# Substitutions in a minibinder against a bacterial CRISPR-associated protein

Target, a bacterial CRISPR-associated protein: MYKKILIAVSNHPPEQWGDEQKAGWDEIVFIPFPNVPARLTRQEVREMAYNLACQIIKIWDEKTRGGEIVYLWLAGEYSLTVFTIEQLLEYFPQHGYHLFNRMVFPTSERVVYEEKDEEGNVIKKSVFKFVQWR

Starting binder: RKVYTAEEIAGLDFDPSDPEDMGEIYDLLDQAKAVDPELAWKLKFAIGLRFGGSLTPEQKSAIARRAQ

Predicted complex (target, then binder):
Amino acid sequence: MYKKILIAVSNHPPEQWGDEQKAGWDEIVFIPFPNVPARLTRQEVREMAYNLACQIIKIWDEKTRGGEIVYLWLAGEYSLTVFTIEQLLEYFPQHGYHLFNRMVFPTSERVVYEEKDEEGNVIKKSVFKFVQWR
Amino acid sequence: RKVYTAEEIAGLDFDPSDPEDMGEIYDLLDQAKAVDPELAWKLKFAIGLRFGGSLTPEQKSAIARRAQ
Repeated sequence: MYKKILIAVSNHPPEQWGDEQKAGWDEIVFIPFPNVPARLTRQEVREMAYNLACQIIKIWDEKTRGGEIVYLWLAGEYSLTVFTIEQLLEYFPQHGYHLFNRMVFPTSERVVYEEKDEEGNVIKKSVFKFVQWR
Repeated sequence: RKVYTAEEIAGLDFDPSDPEDMGEIYDLLDQAKAVDPELAWKLKFAIGLRFGGSLTPEQKSAIARRAQ
């Protein structure tokens, strides 16, 4: 039985996840998604992407050498996300086939419920509930 | 012009604090890119994965730019 490892690169640390979102992973390795100041140029963001990709690859290769199956959730500021995928595609063989088969995405849905406010009025509220890793 | 093997790339030895060594690494990246862009990509990751903790942000930026 191969262990399944998730590399989660996001601003939602696993301590904030419900049990259903954590289920199915033998290990979760968290990397905080870097802050991307609005003033950075395209080239500066591409250079950040190289650094982030190296962090991901180091963990990925270490876990793979240990016989584990690695998945990646990469989510944050759009331009850094895209350029980091570009860097990962340059590293992984077979034109990224392996990479895209290992990328996963959490999904959620809005669940509506009713509460009463302090005056007793009925108000509608909603929460997002985890559904699956896509 | 030299074409590095995967083993030679993995075995690179240099001192990131030595400007002459870094100059040689930048020249190597430029040469690799001119011969084969995929070789330049392999070299930048060999450097970044092995020495990344010892590289300054400016050095990381230069490596990324030269292999681009």

All structures and binding outcomes here come from prediction, and none from measurement.

## Candidate 1

Problem: Does changing the binder's F to L at position 45 and A to V at position 64 gain or lose predicted affinity against the starting baseline?

Solution: It loses a great deal of predicted affinity. Binder F45, in helix 3, lies against target Y50, C54, I57, Q87, E90 and Y91; A64, in helix 4, meets target E47 and Y50. The candidate cannot be placed reliably, perhaps because leucine underfills the ring's space or valine crowds the interface.

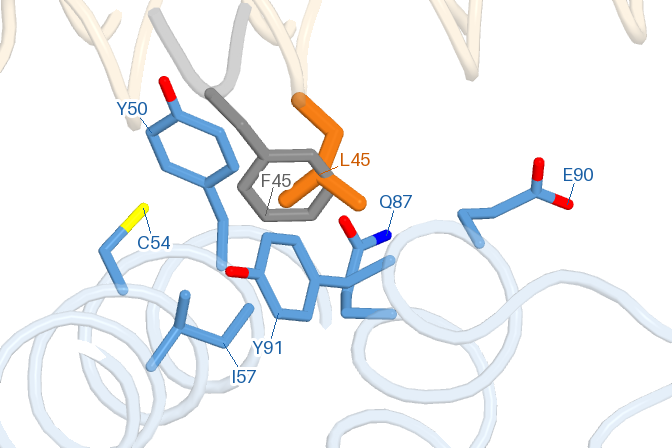
F to L at position 45, with the old side chain gray, the new orange, and target residues, including Y50 and Y91, blue. Dashes in these pictures mark polar contacts in a single prediction; the text counts only contacts that most of the models share.

## Candidate 2

Problem: Verdict on W to R at position 41, G to T at position 52 and K to F at position 60?

Solution: Predicted beneficial; this becomes the baseline. Binder R41 keeps tryptophan's contact with target E90, now offering a complementary charge. T52 reaches target Q55 and K58, where glycine had no steady contact. F60 trades a hydrogen bond to target N51 for packing against Y50, N51 and C54. Any of the three could contribute.

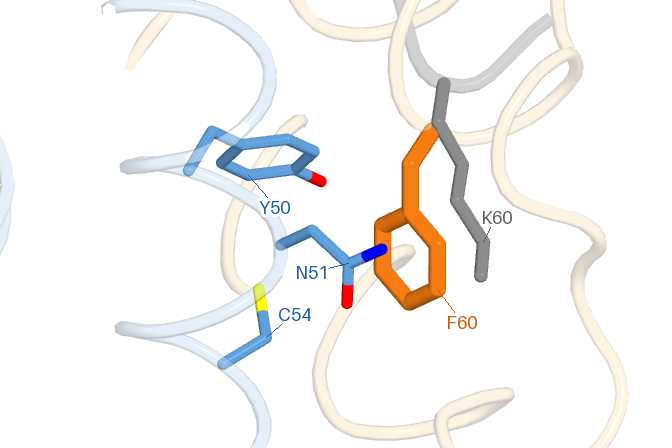
K to F at position 60, beside target Y50, N51 and C54.

## Candidate 3

Problem: Do K to F at position 44 and L to Y at position 49 make a stronger predicted binder?

Solution: No, it is predicted to be far weaker. Binder K44 lies along target Y50, hydrogen-bonds to Q87 and forms a salt bridge with E90; L49 touches target C54, I57, K58 and Y91. No dependable complex emerges, possibly because phenylalanine lacks lysine's charge or tyrosine is too bulky.

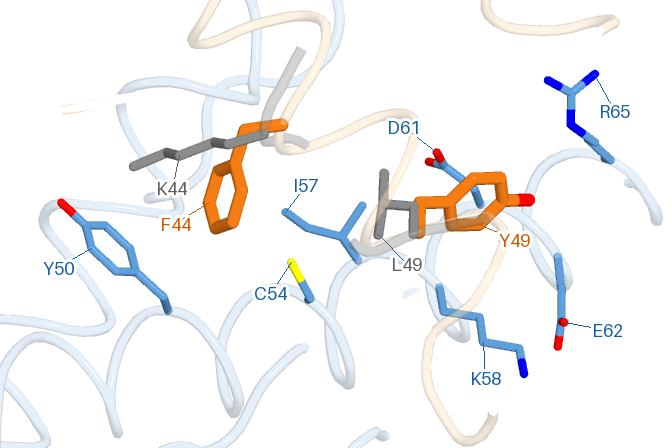
K to F at position 44 and L to Y at position 49, near target Y50, C54, I57 and K58.

## Candidate 4

Problem: Is predicted affinity gained or lost with G to I at position 48 and A to I at position 64?

Solution: Much is lost in the prediction. Binder G48 grazes target Y50 and C54, and A64 also adjoins target Y50. The candidate finds no convincing placement, suggesting that branched side chains hold the helices off the target.

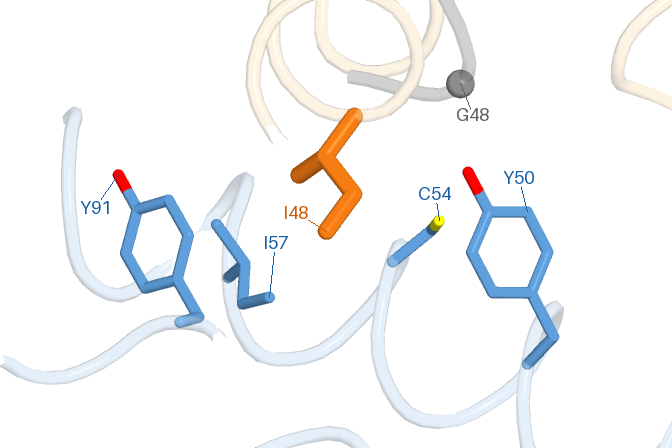
G to I at position 48, facing target Y50, C54, I57 and Y91.

## Candidate 5

Problem: Verdict on K to L at position 42 and K to I at position 44?

Solution: Predicted strongly detrimental, with no reliable complex. Binder K42 has no steady partner, so the likelier cause is losing K44's polar bonds to target Q87 and E90.

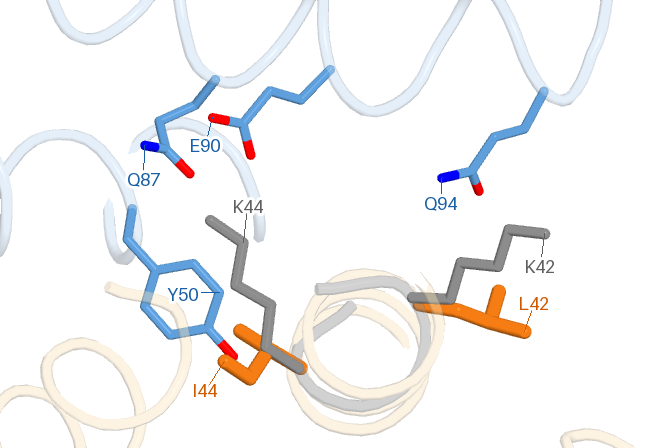
K to L at position 42 and K to I at position 44, overlaid on the baseline pose near target Q87 and E90.

## Candidate 6

Problem: Is predicted binding stronger with F to Y at position 45 and A to L at position 64?

Solution: No, it is modelled as much weaker, and its placement is uncertain. Tyrosine may bury a hydroxyl where binder F45 meets target I57 and Y91, or leucine may crowd target E47 and Y50.

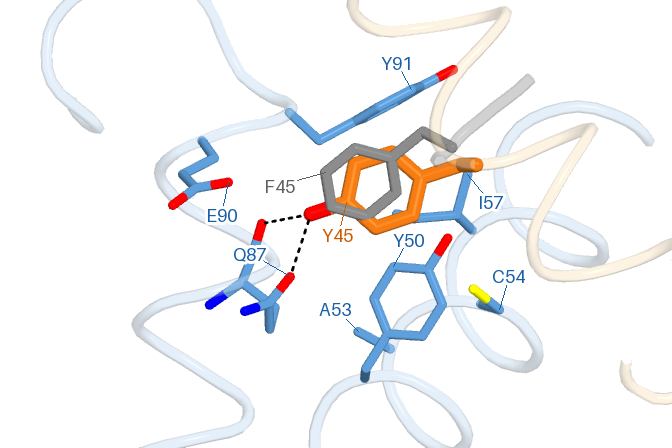
F to Y at position 45, among target Y50, I57 and Y91.

## Candidate 7

Problem: Do F to P at position 45 and Q to E at position 68 raise or lower predicted affinity?

Solution: Predicted affinity falls sharply, and no trustworthy pose remains. Proline removes the binder's broadly packed ring and may distort helix 3. Glutamate might also alter the hydrogen bond from the binder's tail to target Q43.

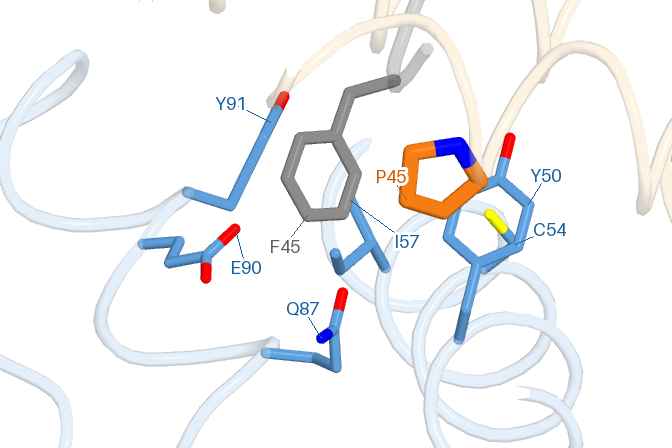
F to P at position 45, overlaid on the baseline pose near target Y50, I57 and Y91.

## Candidate 8

Problem: Verdict on L to F at position 49 and P to R at position 57?

Solution: Highly detrimental in the prediction, leaving the binding mode unresolved. Binder P57 only brushes target N51, whereas L49 nestles against target C54, I57, K58 and Y91. A rigid ring may fit poorly there, though arginine could share the blame.

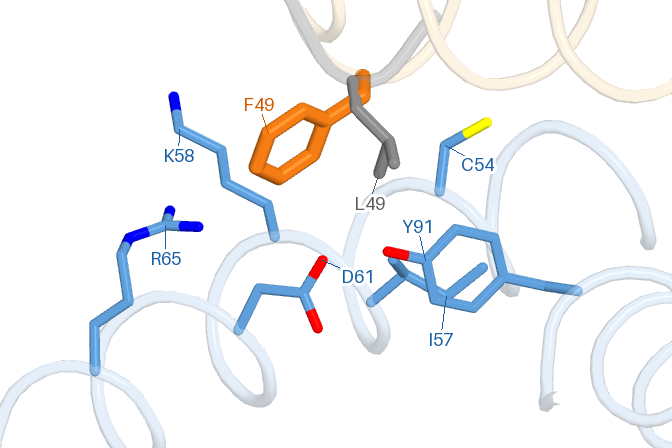
L to F at position 49, beside target C54, I57, K58 and Y91.

## Candidate 9

Problem: Do F to L at position 60 and Q to S at position 68 give a stronger predicted binder?

Solution: No, it is predicted weaker. Binder L60 still touches target N51 but loses Y50 and C54, while S68 loses the hydrogen bond to target Q43. Both replacements seem too short.

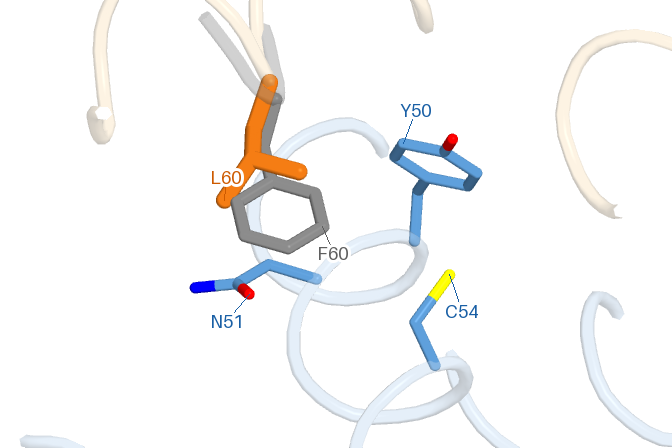
F to L at position 60, with target Y50, N51 and C54.

## Candidate 10

Problem: Does predicted affinity rise or fall with L to A at position 39 and R to K at position 50?

Solution: Predicted affinity rises, and both substitutions join the baseline. Neither of these helix 3 positions steadily touches the target before or after, so contacts do not explain the gain.

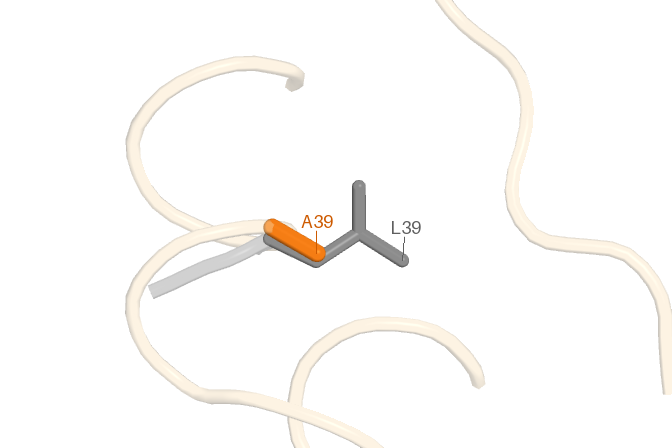
L to A at position 39, with no target residue close enough to draw.

## Candidate 11

Problem: Verdict on R to K at position 65 and Q to T at position 68?

Solution: Predicted very detrimental. Binder K65 loses arginine's salt bridge to target E47 despite keeping the charge, and T68 loses the hydrogen bond to target Q43. The binder shifts, bringing its P16, M22 and Y26 onto the target while its L49 and T52 shed contacts. The longer original side chains may hold it in register.

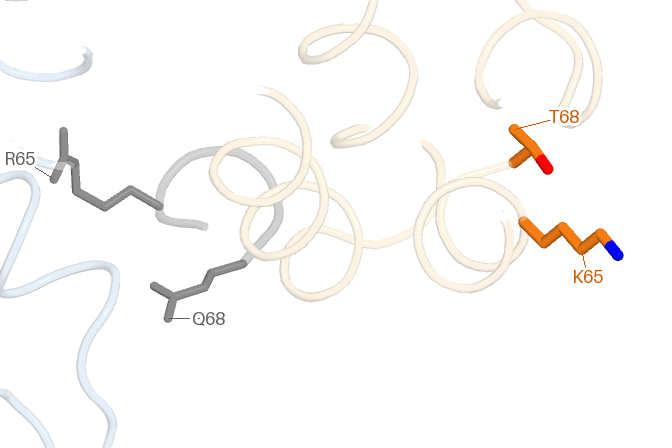
R to K at position 65 and Q to T at position 68, with the old binder overlaid on the new pose and no target residue nearby.

## Candidate 12

Problem: Is predicted binding stronger with R to N at position 41 and K to N at position 44?

Solution: No, it is expected to be far weaker, with no clear docking position. Both original binder residues bring positive charge to target E90; short, neutral asparagines probably cannot stand in.

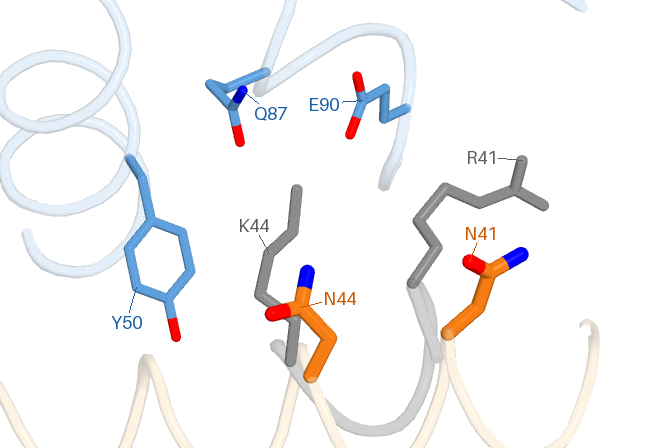
R to N at position 41 and K to N at position 44, overlaid on the baseline pose near target Y50, Q87 and E90.

## Candidate 13

Problem: Is predicted affinity gained or lost with A to V at position 64 and R to M at position 65?

Solution: The predicted loss is large. Binder V64 retains alanine's contacts, but M65 exchanges the salt bridge with target E47 for packing against Q43, and binder F60 leaves target C54. The missing charge is a plausible cause, although valine's bulk may contribute.

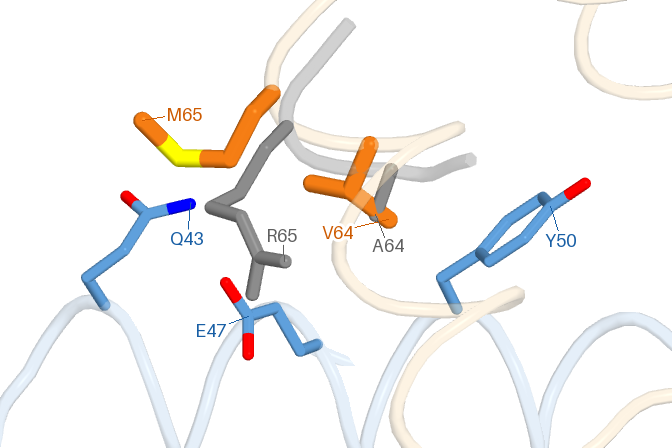
A to V at position 64 and R to M at position 65, near target Q43, E47 and Y50.

## Candidate 14

Problem: Verdict on G to D at position 53 and S to A at position 61?

Solution: Predicted beneficial; both carry forward. Binder D53 forms a salt bridge with target K58, where glycine had no steady partner. A61 stays against target E47 without serine's hydrogen bond. The new charge pair, or alanine's preference for helices, may outweigh that loss.

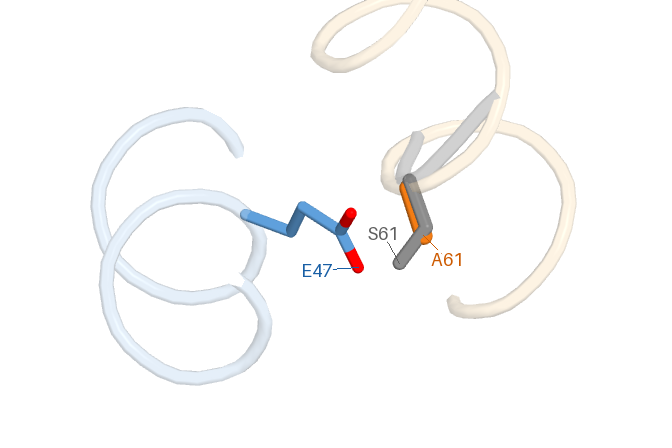
S to A at position 61, beside target E47.

## Candidate 15

Problem: Do T to I at position 52 and I to N at position 63 strengthen predicted binding?

Solution: No, predicted binding is much weaker, with no credible pose. Binder T52 sits against target Q55 and K58, polar neighbours that may suit isoleucine less. Asparagine probably sacrifices binder I63's hydrophobic contact with target Y50.

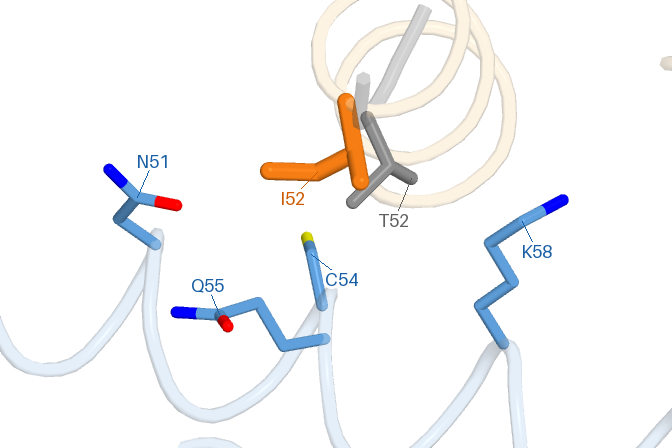
T to I at position 52, near target N51, C54, Q55 and K58.

## Candidate 16

Problem: Do R to W at position 41 and F to K at position 60 raise or lower predicted affinity?

Solution: Predicted affinity drops steeply, and placement becomes unreliable. Binder R41 now hydrogen-bonds to the backbone of target E90, and F60 covers target Y50, N51 and C54. Losing these may matter, but the starting binder forms an interface with both W41 and K60, so the explanation is incomplete.

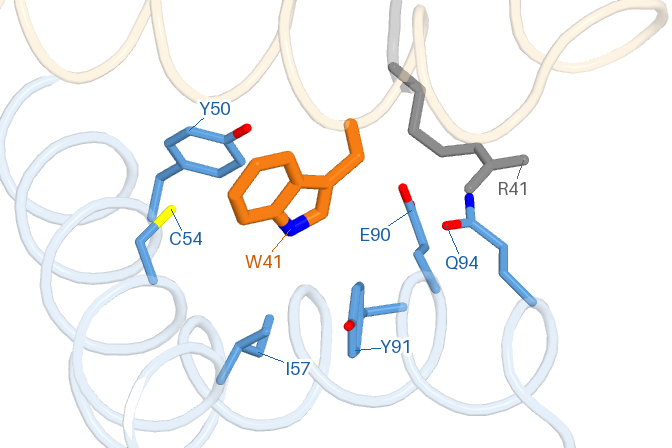
R to W at position 41, with target E90, Y91 and Q94.

## Candidate 17

Problem: Verdict on D to W at position 53 and P to Q at position 57?

Solution: Beneficial in the prediction, giving a new baseline. Binder W53 gives up the salt bridge to spread across target Q55, K58 and I59. Binder Q57 touches target M48 and hydrogen-bonds to N51, which proline only skimmed. A backbone hydrogen bond also appears between binder L49 and target K58. The wider interface probably repays the lost charge pair.

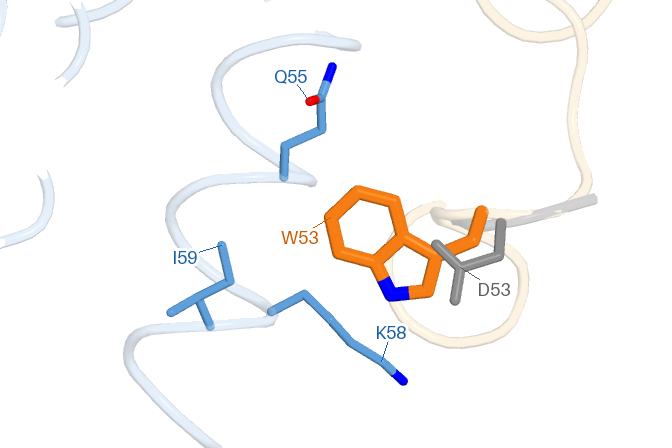
D to W at position 53, beside target Q55, K58 and I59.

## Candidate 18

Problem: Is predicted binding stronger with F to D at position 45, L to A at position 49 and A to I at position 64?

Solution: No, it is computed to be far weaker, without a dependable complex. Binder D45 and A49 would strip away hydrophobic packing against target I57 and Y91, aspartate may repel target E90, and isoleucine may crowd target Y50.

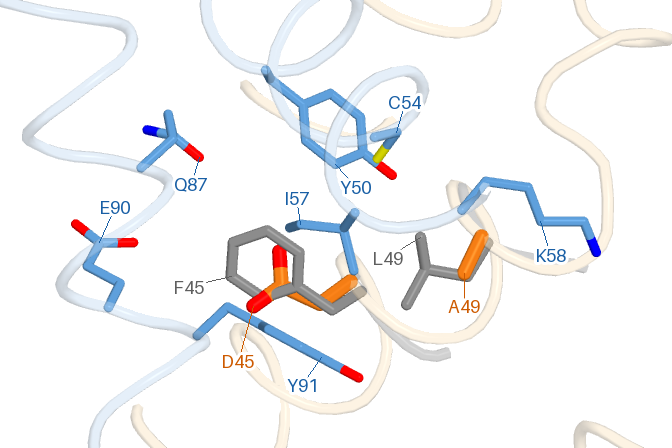
F to D at position 45 and L to A at position 49, overlaid on the baseline pose near target I57, E90 and Y91.

## What the predictions favor

The best design is candidate 17, with a confidently modelled interface and far better predicted binding than the start: RKVYTAEEIAGLDFDPSDPEDMGEIYDLLDQAKAVDPEAARKLKFAIGLKFTWSLTQEQFAAIARRAQ

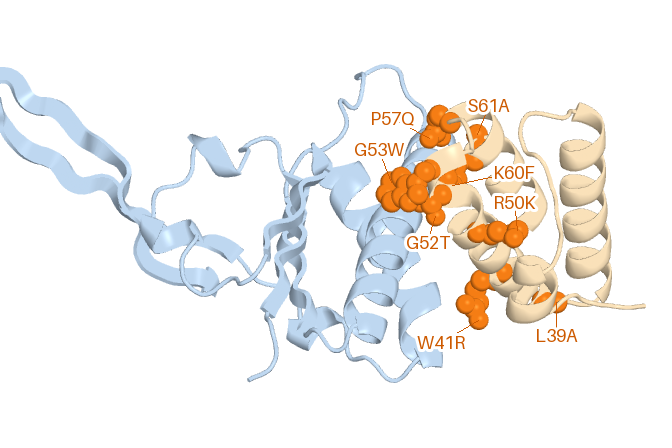
The final complex, with the target pale blue, the binder pale orange and side chains that differ from the start as orange spheres.

On binder helix 3, the predictions favor hydrophobic F45 and L49 against the patch formed by target Y50, C54, I57 and Y91. Long, positive R41 and K44 face target E90, while T52 and W53 extend the packing over target Q55 and K58.

On helix 4, they favor aromatic F60 and hydrophobic I63 beside target Y50, small A61 and charged R65 against target E47, and glutamines at positions 57 and 68 to hydrogen-bond with target N51 and Q43.

They disfavor enlarging binder G48 or A64, replacing F45, putting rings at position 49, and giving up the salt bridges of K44 or R65. Because every candidate combines substitutions, each single-position preference remains an inference.